Client: My target is NrdR, a bacterial transcriptional repressor of ribonucleotide reductase genes. The site is a largely helical surface with some strand and loop, and my binder is a 66-residue minibinder.

Target sequence: MQCPMCHQKTSRVIDSRPSDEGRAIRRRRECENCQFRFTTFERVELTPLLVVKNDGTREAFNRDKIMAGLIRAAEKRPIKSEALNKIVDRIENGIRTSGDMEVPSKKIGELVMSELSHLDDVAYIRFASVYRQFKDVSGFMTTLEEMMNKED

Starting design: GGEEIKQAVLEKMRSRPGVSPEAVAKVDKLLDRYVGKDDDLLRPVLEILNSDFEELENRDDAEYFQ

Predicted structure:
Amino acid sequence: MQCPMCHQKTSRVIDSRPSDEGRAIRRRRECENCQFRFTTFERVELTPLLVVKNDGTREAFNRDKIMAGLIRAAEKRPIKSEALNKIVDRIENGIRTSGDMEVPSKKIGELVMSELSHLDDVAYIRFASVYRQFKDVSGFMTTLEEMMNKED
Amino acid sequence: GGEEIKQAVLEKMRSRPGVSPEAVAKVDKLLDRYVGKDDDLLRPVLEILNSDFEELENRDDAEYFQ
Repeated sequence: MQCPMCHQKTSRVIDSRPSDEGRAIRRRRECENCQFRFTTFERVELTPLLVVKNDGTREAFNRDKIMAGLIRAAEKRPIKSEALNKIVDRIENGIRTSGDMEVPSKKIGELVMSELSHLDDVAYIRFASVYRQFKDVSGFMTTLEEMMNKED
Repeated sequence: GGEEIKQAVLEKMRSRPGVSPEAVAKVDKLLDRYVGKDDDLLRPVLEILNSDFEELENRDDAEYFQ
């Protein structure tokens, strides 16, 4: 690991700790040449996964965008962030194990809807109302009926 | 209570363009299942109906799921 101050490739690890909810290892390093201390992060390099949006443009898969949508849908609900992280994990793992290098954004939305239908009805309908592009009340009513009919 | 919120939902639906009396009656029947319970669902439905379904500022975030 090259030192950012003197550019020598000699450093020792002072400390290592999990970070980013276990997805990375945060390391404190000290350069053995100039004693400068710096921090590095080690992450698993995953095969690139692209999200194909409705307009045909592509964007890198970003779990933080899914998490942000879940947090907004779950606002003021008694839902722990751990539960939302597990949803994101299941969605990402399911997509990656399918072997596809690209996933339609609509599929991500459908997966989120499926997960929320088993977690919280309020978060479910909030997510649907913002992200399904309802043109009028009839589209919203179809979503509400789907949610209610799962209990008949 | 929950009946008051349900009536507010139905009144808001009647005020929106293109909503038939048949659609309102269907919603009335569906929401009856939640009246008289601890109905956290009815308030979010009312909030959604009060909103503008077309929101330009949220479009880019929504595109990740659409």

How do they fit together?

Consultant: All structures and outcomes here are computed predictions, and none is a laboratory measurement. The binder's helices lie against the target from about Val122 onward, while its C-terminal tail reaches toward target Ile66, Ile108 and Phe127. Each round makes swaps in the working design, meaning the best binder so far, and is judged against it.

Client: What happens in round 1, with M13E and F65L?

Consultant: The pair is predicted to be deleterious. Binder Met13, in helix 1, rests on target Met141, and the tail's Phe65 sits among target Ile66, Ile108, Val112 and Phe127. The variant has no reliable placement. Either swap could weaken a hydrophobic contact, one by adding charge and the other by removing a ring.

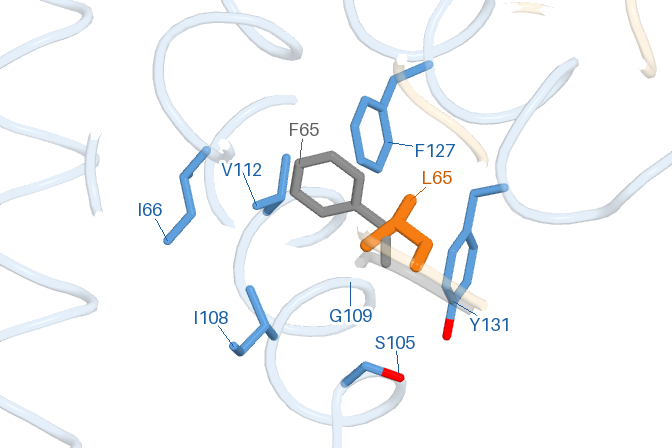
Binder swap F65L near target Ile66, Ile108 and Phe127, with the old side chain gray, the new one orange and target residues blue. Here and below, any dashes link polar atoms that lie close in one sampled model; the text counts only contacts that most of the models share.

Client: And L49I with Y64Q in round 2?

Consultant: This is predicted to be neutral, so the working design stays. In helix 3, Ile49 keeps target Phe140 but loses Val137. In the tail, Gln64 gives up tyrosine's broad packing and its hydrogen bond to the backbone of target Asn62. The contacts don't explain why these losses cost so little.

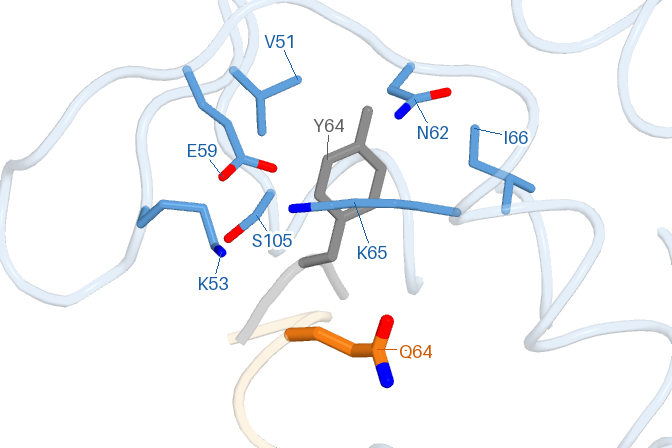
Binder swap Y64Q near target Val51, Asn62 and Lys65.

Client: What does R16H do in round 3?

Consultant: It is also predicted to be neutral and isn't kept. Arginine and histidine both lean on target Val137 from this loop, which suggests the contact doesn't need arginine's charge.

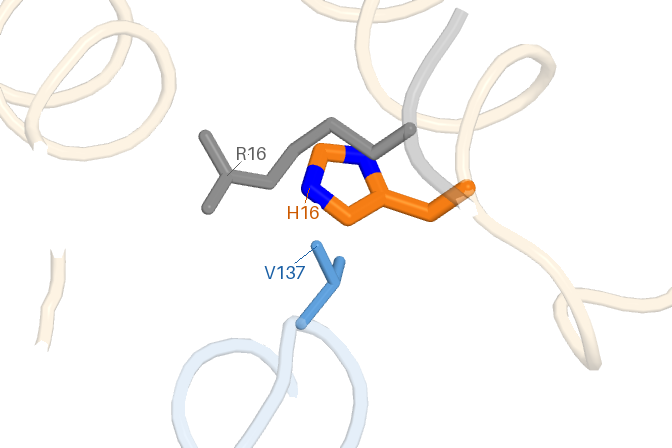
Binder swap R16H beside target Val137.

Client: How does I48F fare in round 4?

Consultant: It is predicted to be deleterious. Binder Ile48, in helix 3, fits against target Ile125, Ser129 and Phe140. Phenylalanine is hydrophobic too, yet the complex becomes uncertain, perhaps because the ring is too bulky for that space.

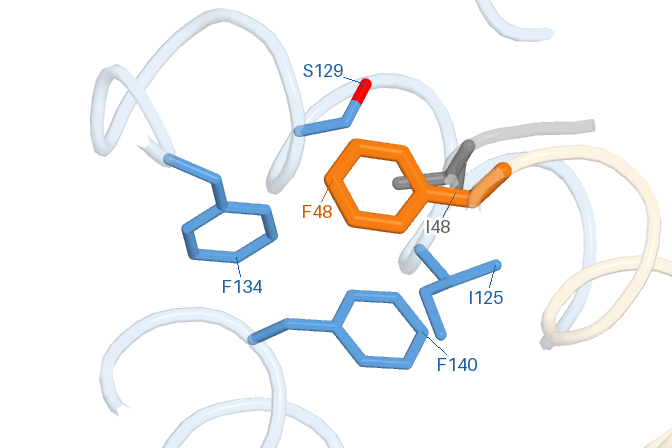
Binder swap I48F near target Ile125, Ser129 and Phe140.

Client: Round 5 combines D40W and N58E. What follows?

Consultant: Together they are predicted to be deleterious. Binder Asp40, in helix 3, forms a salt bridge with target Arg77, while Asn58, in helix 4, has no consistent partner. Losing the bridge is a plausible cause, but the swaps aren't separated and the variant has no dependable structure to inspect.

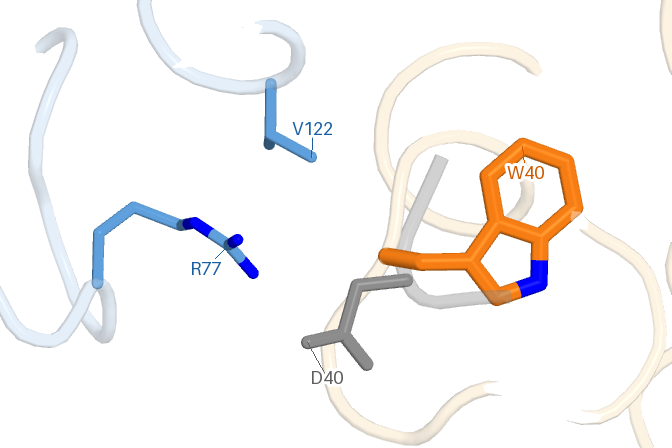
Binder swap D40W near target Arg77 and Val122.

Client: What about E57R in round 6?

Consultant: That swap is predicted to be beneficial, and it enters the working design. Glu57, in helix 4, makes no lasting contact, whereas arginine lies along target Gln133 and hydrogen-bonds to the backbone of Phe134. Arginine's reach and ability to donate hydrogen bonds probably suit this target loop, although binder Gln66 loses its bond to target Gln133.

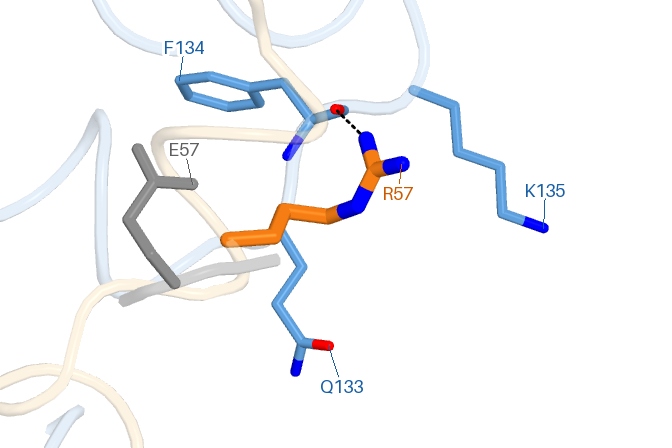
Binder swap E57R near target Gln133 and Phe134, with the old binder superimposed on the new pose.

Client: And R33E in round 7?

Consultant: The charge reversal is predicted to be neutral, so Arg33 stays. From helix 2, it pairs with target Asp152 and bonds to the backbone of Met148. Glutamate does neither, so those polar links appear dispensable.

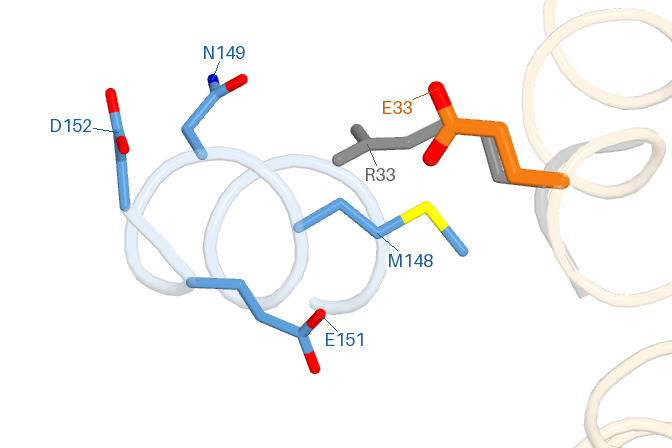
Binder swap R33E near target Met148 and Asp152.

Client: Round 8 brings L41F and P44T. How do they do?

Consultant: They are predicted to be strongly beneficial, and both are carried forward. Binder Phe41 retains leucine's contacts with target Asp121, Val122 and Met147 and adds Ile125. Binder Thr44 reaches target Ile125 and Arg126 as well as proline's partner, Val122. Helix 2 also gains packing against target Leu144, though a few contacts elsewhere go. The larger ring may fill space better, and removing proline may steady helix 3, where both swaps sit, but this round can't divide the credit.

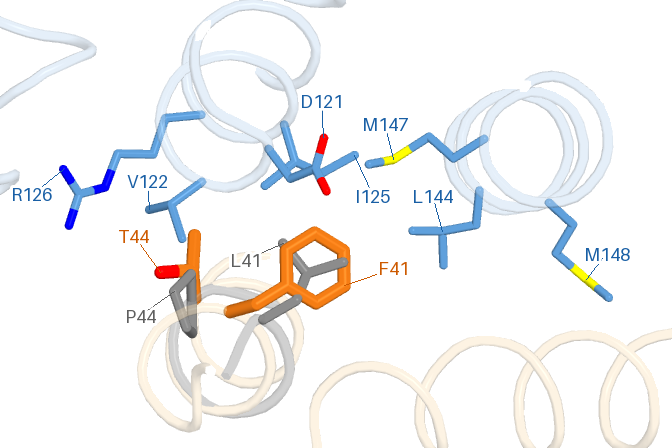
Binder swaps L41F and P44T near target Val122, Ile125, Arg126 and Met147.

Client: What comes of F65Y and Q66N in round 9?

Consultant: These tail swaps are predicted to be neutral and aren't adopted. Binder Tyr65 still meets target Ile108, Phe127 and Tyr131, though not Ile66, and binder Asn66 still touches target Gln133. Preserving an aromatic ring and an amide seems sufficient.

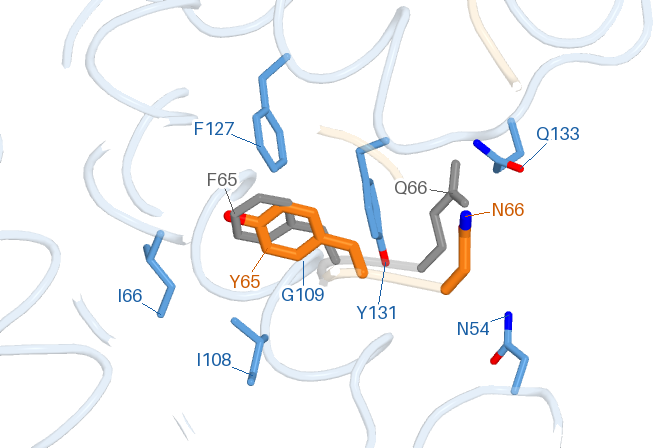
Binder swaps F65Y and Q66N near target Ile108, Phe127 and Gln133.

Client: And V45R with R57I in round 10?

Consultant: That combination is predicted to be strongly deleterious. Binder Val45, in helix 3, sits against target Phe140 and Leu144, an unlikely home for a long, charged side chain. Isoleucine at 57 also cannot make arginine's bond to target Phe134. No trustworthy complex emerges, and either swap could be responsible.

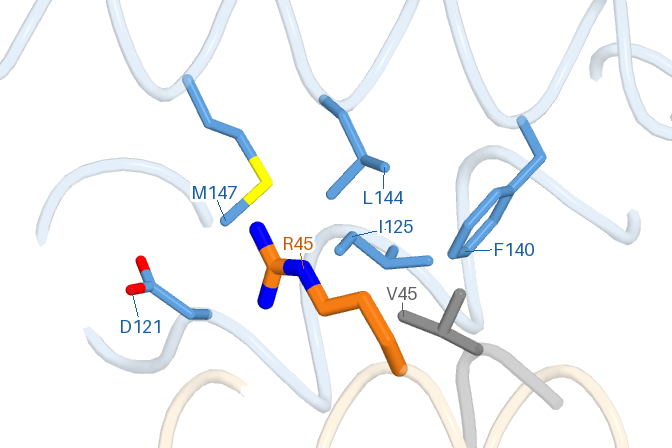
Binder swap V45R near target Phe140 and Leu144.

Client: Round 11 has K29V and F41Y. What is the result?

Consultant: They are predicted to be neutral, leaving the working design unchanged. Binder Lys29, in helix 2, only grazes target Met148, so valine has little to lose. Binder Tyr41 keeps all of phenylalanine's partners, suggesting that either ring fits.

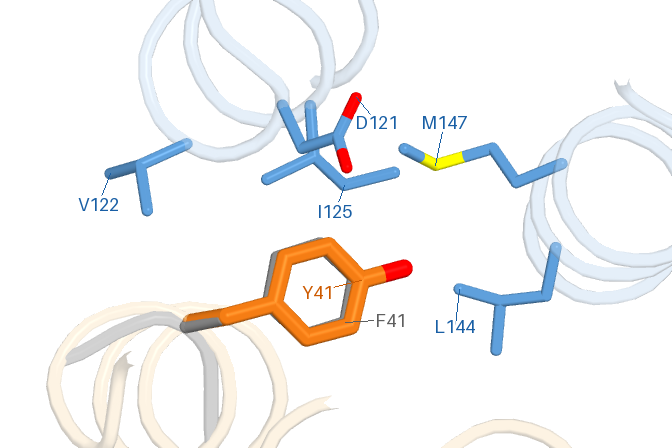
Binder swap F41Y near target Asp121, Ile125 and Met147.

Client: How about D40W with I48E in round 12?

Consultant: The effect is predicted to be strongly deleterious. Binder Trp40 merely brushes target Arg77, so the salt bridge is gone. Binder Glu48 hydrogen-bonds to target Ser129 but loses Ile125 and brings a charge against Phe140. One new bond may not repay burying a carboxylate, though each swap's share is unknown.

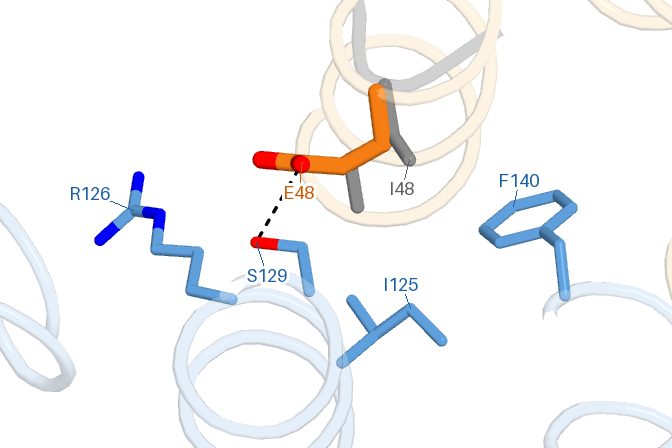
Binder swap I48E near target Ile125, Ser129 and Phe140.

Client: What does T44D do in round 13?

Consultant: It is predicted to be deleterious. Binder Asp44 gains a salt bridge with target Arg126 but loses threonine's packing against Val122 and Ile125. Threonine's methyl-bearing side chain apparently serves this spot better than a matching charge.

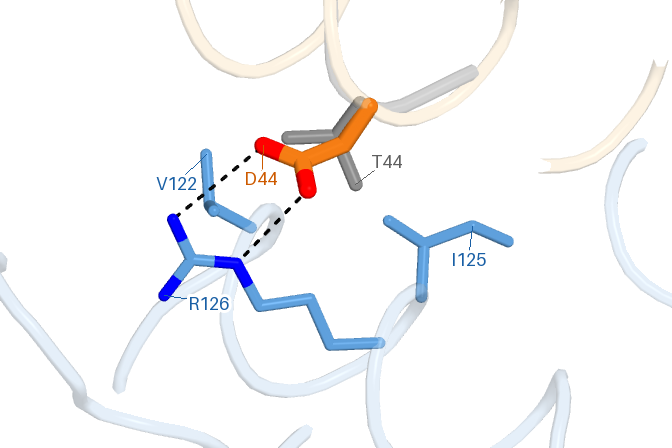
Binder swap T44D near target Val122, Ile125 and Arg126.

Client: And round 14, with D38F and T44Y?

Consultant: These are predicted to be strongly deleterious. Binder Asp38, in a loop, has a salt bridge to target Arg77 that phenylalanine cannot make, and tyrosine may be too large for binder Thr44's place against target Val122 and Ile125. Both explanations are tentative, since the variant can't be placed reliably.

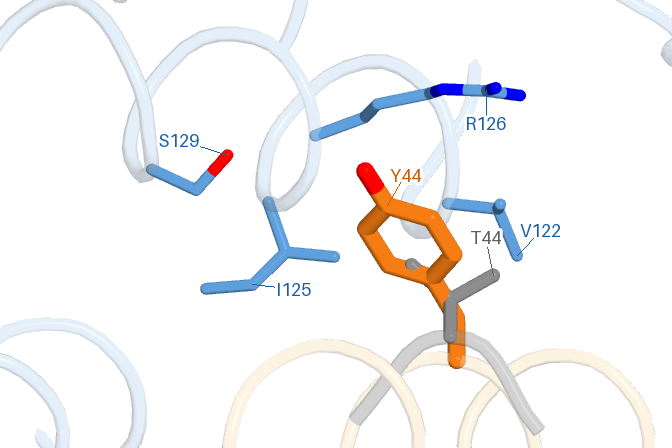
Binder swap T44Y near target Val122, Ile125 and Arg126.

Client: Round 15 pairs Y34N with F53L. How does it compare?

Consultant: It too is predicted to be strongly deleterious. Binder Tyr34, in helix 2, touches and hydrogen-bonds to target Asp121, while the shorter asparagine does neither. In helix 4, Leu53 keeps target Phe134 and Asp136 but loses phenylalanine's contacts with Val137 and Phe140. Reduced reach at either position could account for it.

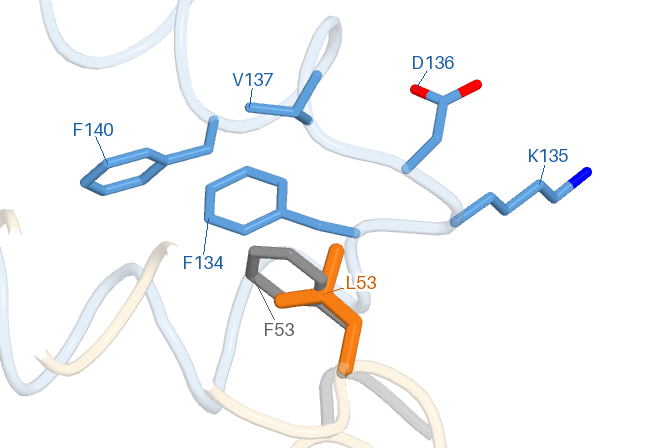
Binder swap F53L near target Phe134, Val137 and Phe140.

Client: What about R16S and A23S in round 16?

Consultant: The two are predicted to be beneficial, and both join the working design. Binder Ala23, in helix 2, only skims the target, whereas serine's hydroxyl bonds to target Glu145. Binder Ser16 still touches target Val137, and nearby binder Val19 now settles onto target Val137, Ser138 and Met141. The gain could come from the new bond, the closer loop or both.

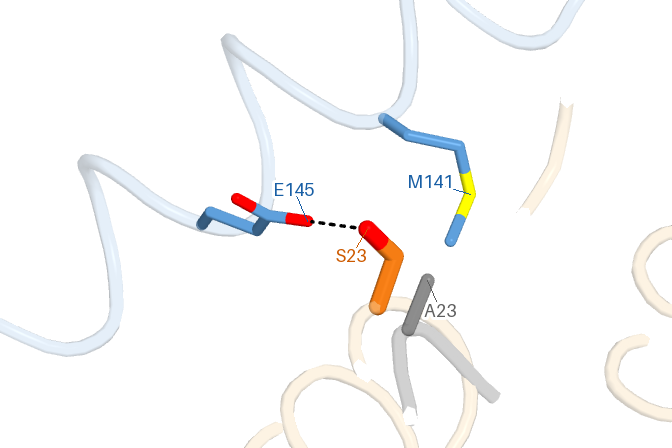
Binder swap A23S near target Met141 and Glu145.

Client: And F53E with R57S in round 17?

Consultant: This helix 4 pair is predicted to be deleterious. Binder Phe53 covers the target from Phe134 to Val137, plus Phe140, while glutamate hardly reaches Lys135. Binder Ser57 loses arginine's hold on target Gln133 and Phe134. Both swaps plausibly loosen the same patch.

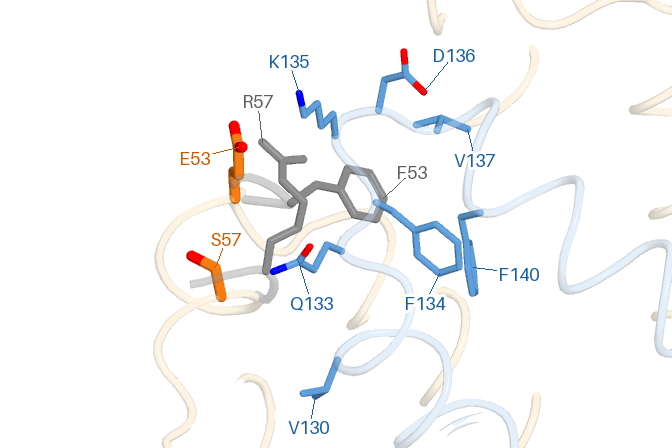
Binder swaps F53E and R57S near target Gln133, Phe134, Val137 and Phe140.

Client: How do F41Q and R57K fare in round 18?

Consultant: They are predicted to be strongly deleterious. Binder Gln41 keeps target Asp121 and Val122 but loses the hydrophobic Ile125 and Met147. Binder Lys57 still touches target Gln133, without the bond to Phe134. Binder Val19 and Ser23 lose contacts too, so the disturbance seems to spread beyond the swapped positions.

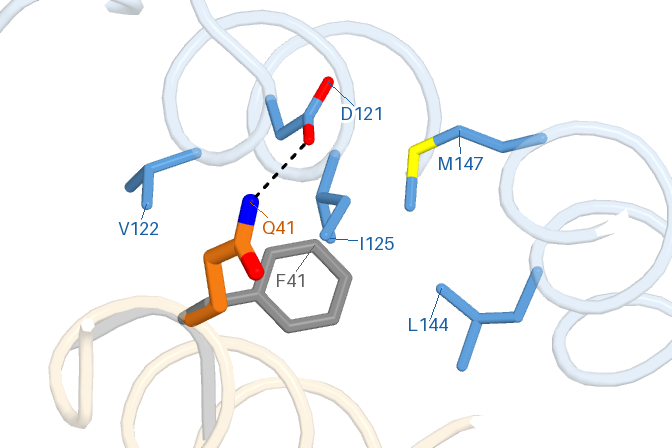
Binder swap F41Q near target Val122, Ile125 and Met147.

Client: What happens with V19W and Q66Y in round 19?

Consultant: The pair is predicted to be strongly deleterious. Binder Trp19 loses valine's packing against target Val137, Ser138 and Met141. Binder Gln66 bonds to target Ser105, Lys106 and Val130, but tyrosine moves to target Val51, Glu59 and Lys65, where binder Tyr64 normally sits. The larger rings may dislodge the loop and rearrange the tail.

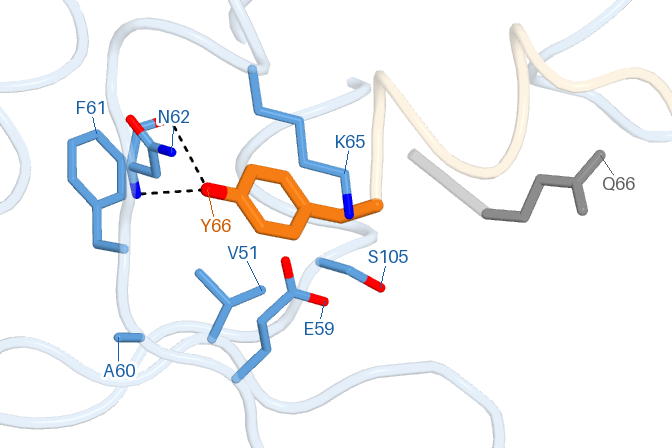
Binder swap Q66Y near target Val51, Glu59 and Lys65, with the old binder superimposed on the new pose.

Client: Which design ranks highest overall?

Consultant: The working design from round 16, carrying R16S, A23S, L41F, P44T and E57R. Relative to the start, that set is predicted to be strongly beneficial.

Final design: GGEEIKQAVLEKMRSSPGVSPESVAKVDKLLDRYVGKDDDFLRTVLEILNSDFEELRNRDDAEYFQ

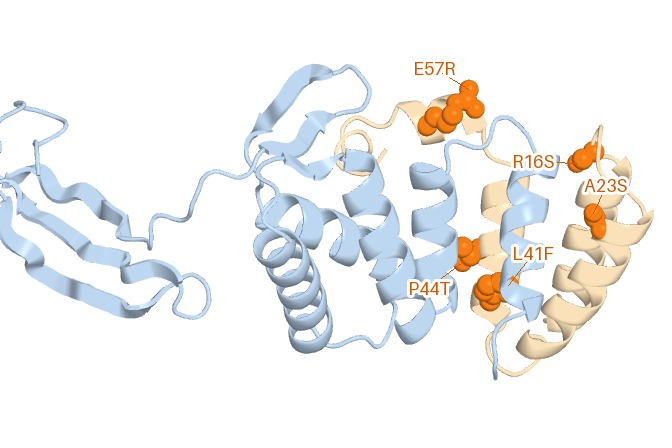
The whole final complex, with the target pale blue, the binder pale orange and side chains that differ from the start as orange spheres.

Client: So what does this target want from a binder?

Consultant: The predictions favor a closely fitted, mostly hydrophobic helix 3 against target Val122, Ile125, Phe140, Leu144 and Met147. On the binder, that means phenylalanine or tyrosine at 41, a compact uncharged residue like threonine at 44, valine at 45 and isoleucine at 48. In helix 4, they favor Phe53 and Arg57 against the target loop around Phe134.

Around that core, they favor an aromatic at binder position 65, acidic residues facing target Arg77, binder Tyr34 and Ser23 as hydrogen-bond partners, and small residues at 16 and 19. Most of these preferences come from paired swaps, so they are less certain than those at 44, 48 and 57. Binder positions 29, 33, 49 and 64 tolerate the swaps tried.

The predictions argue against charge or extra bulk at binder positions 44, 45 and 48, and against giving up the rings at 41 and 53. They also disfavor trading core packing for a new salt bridge or hydrogen bond.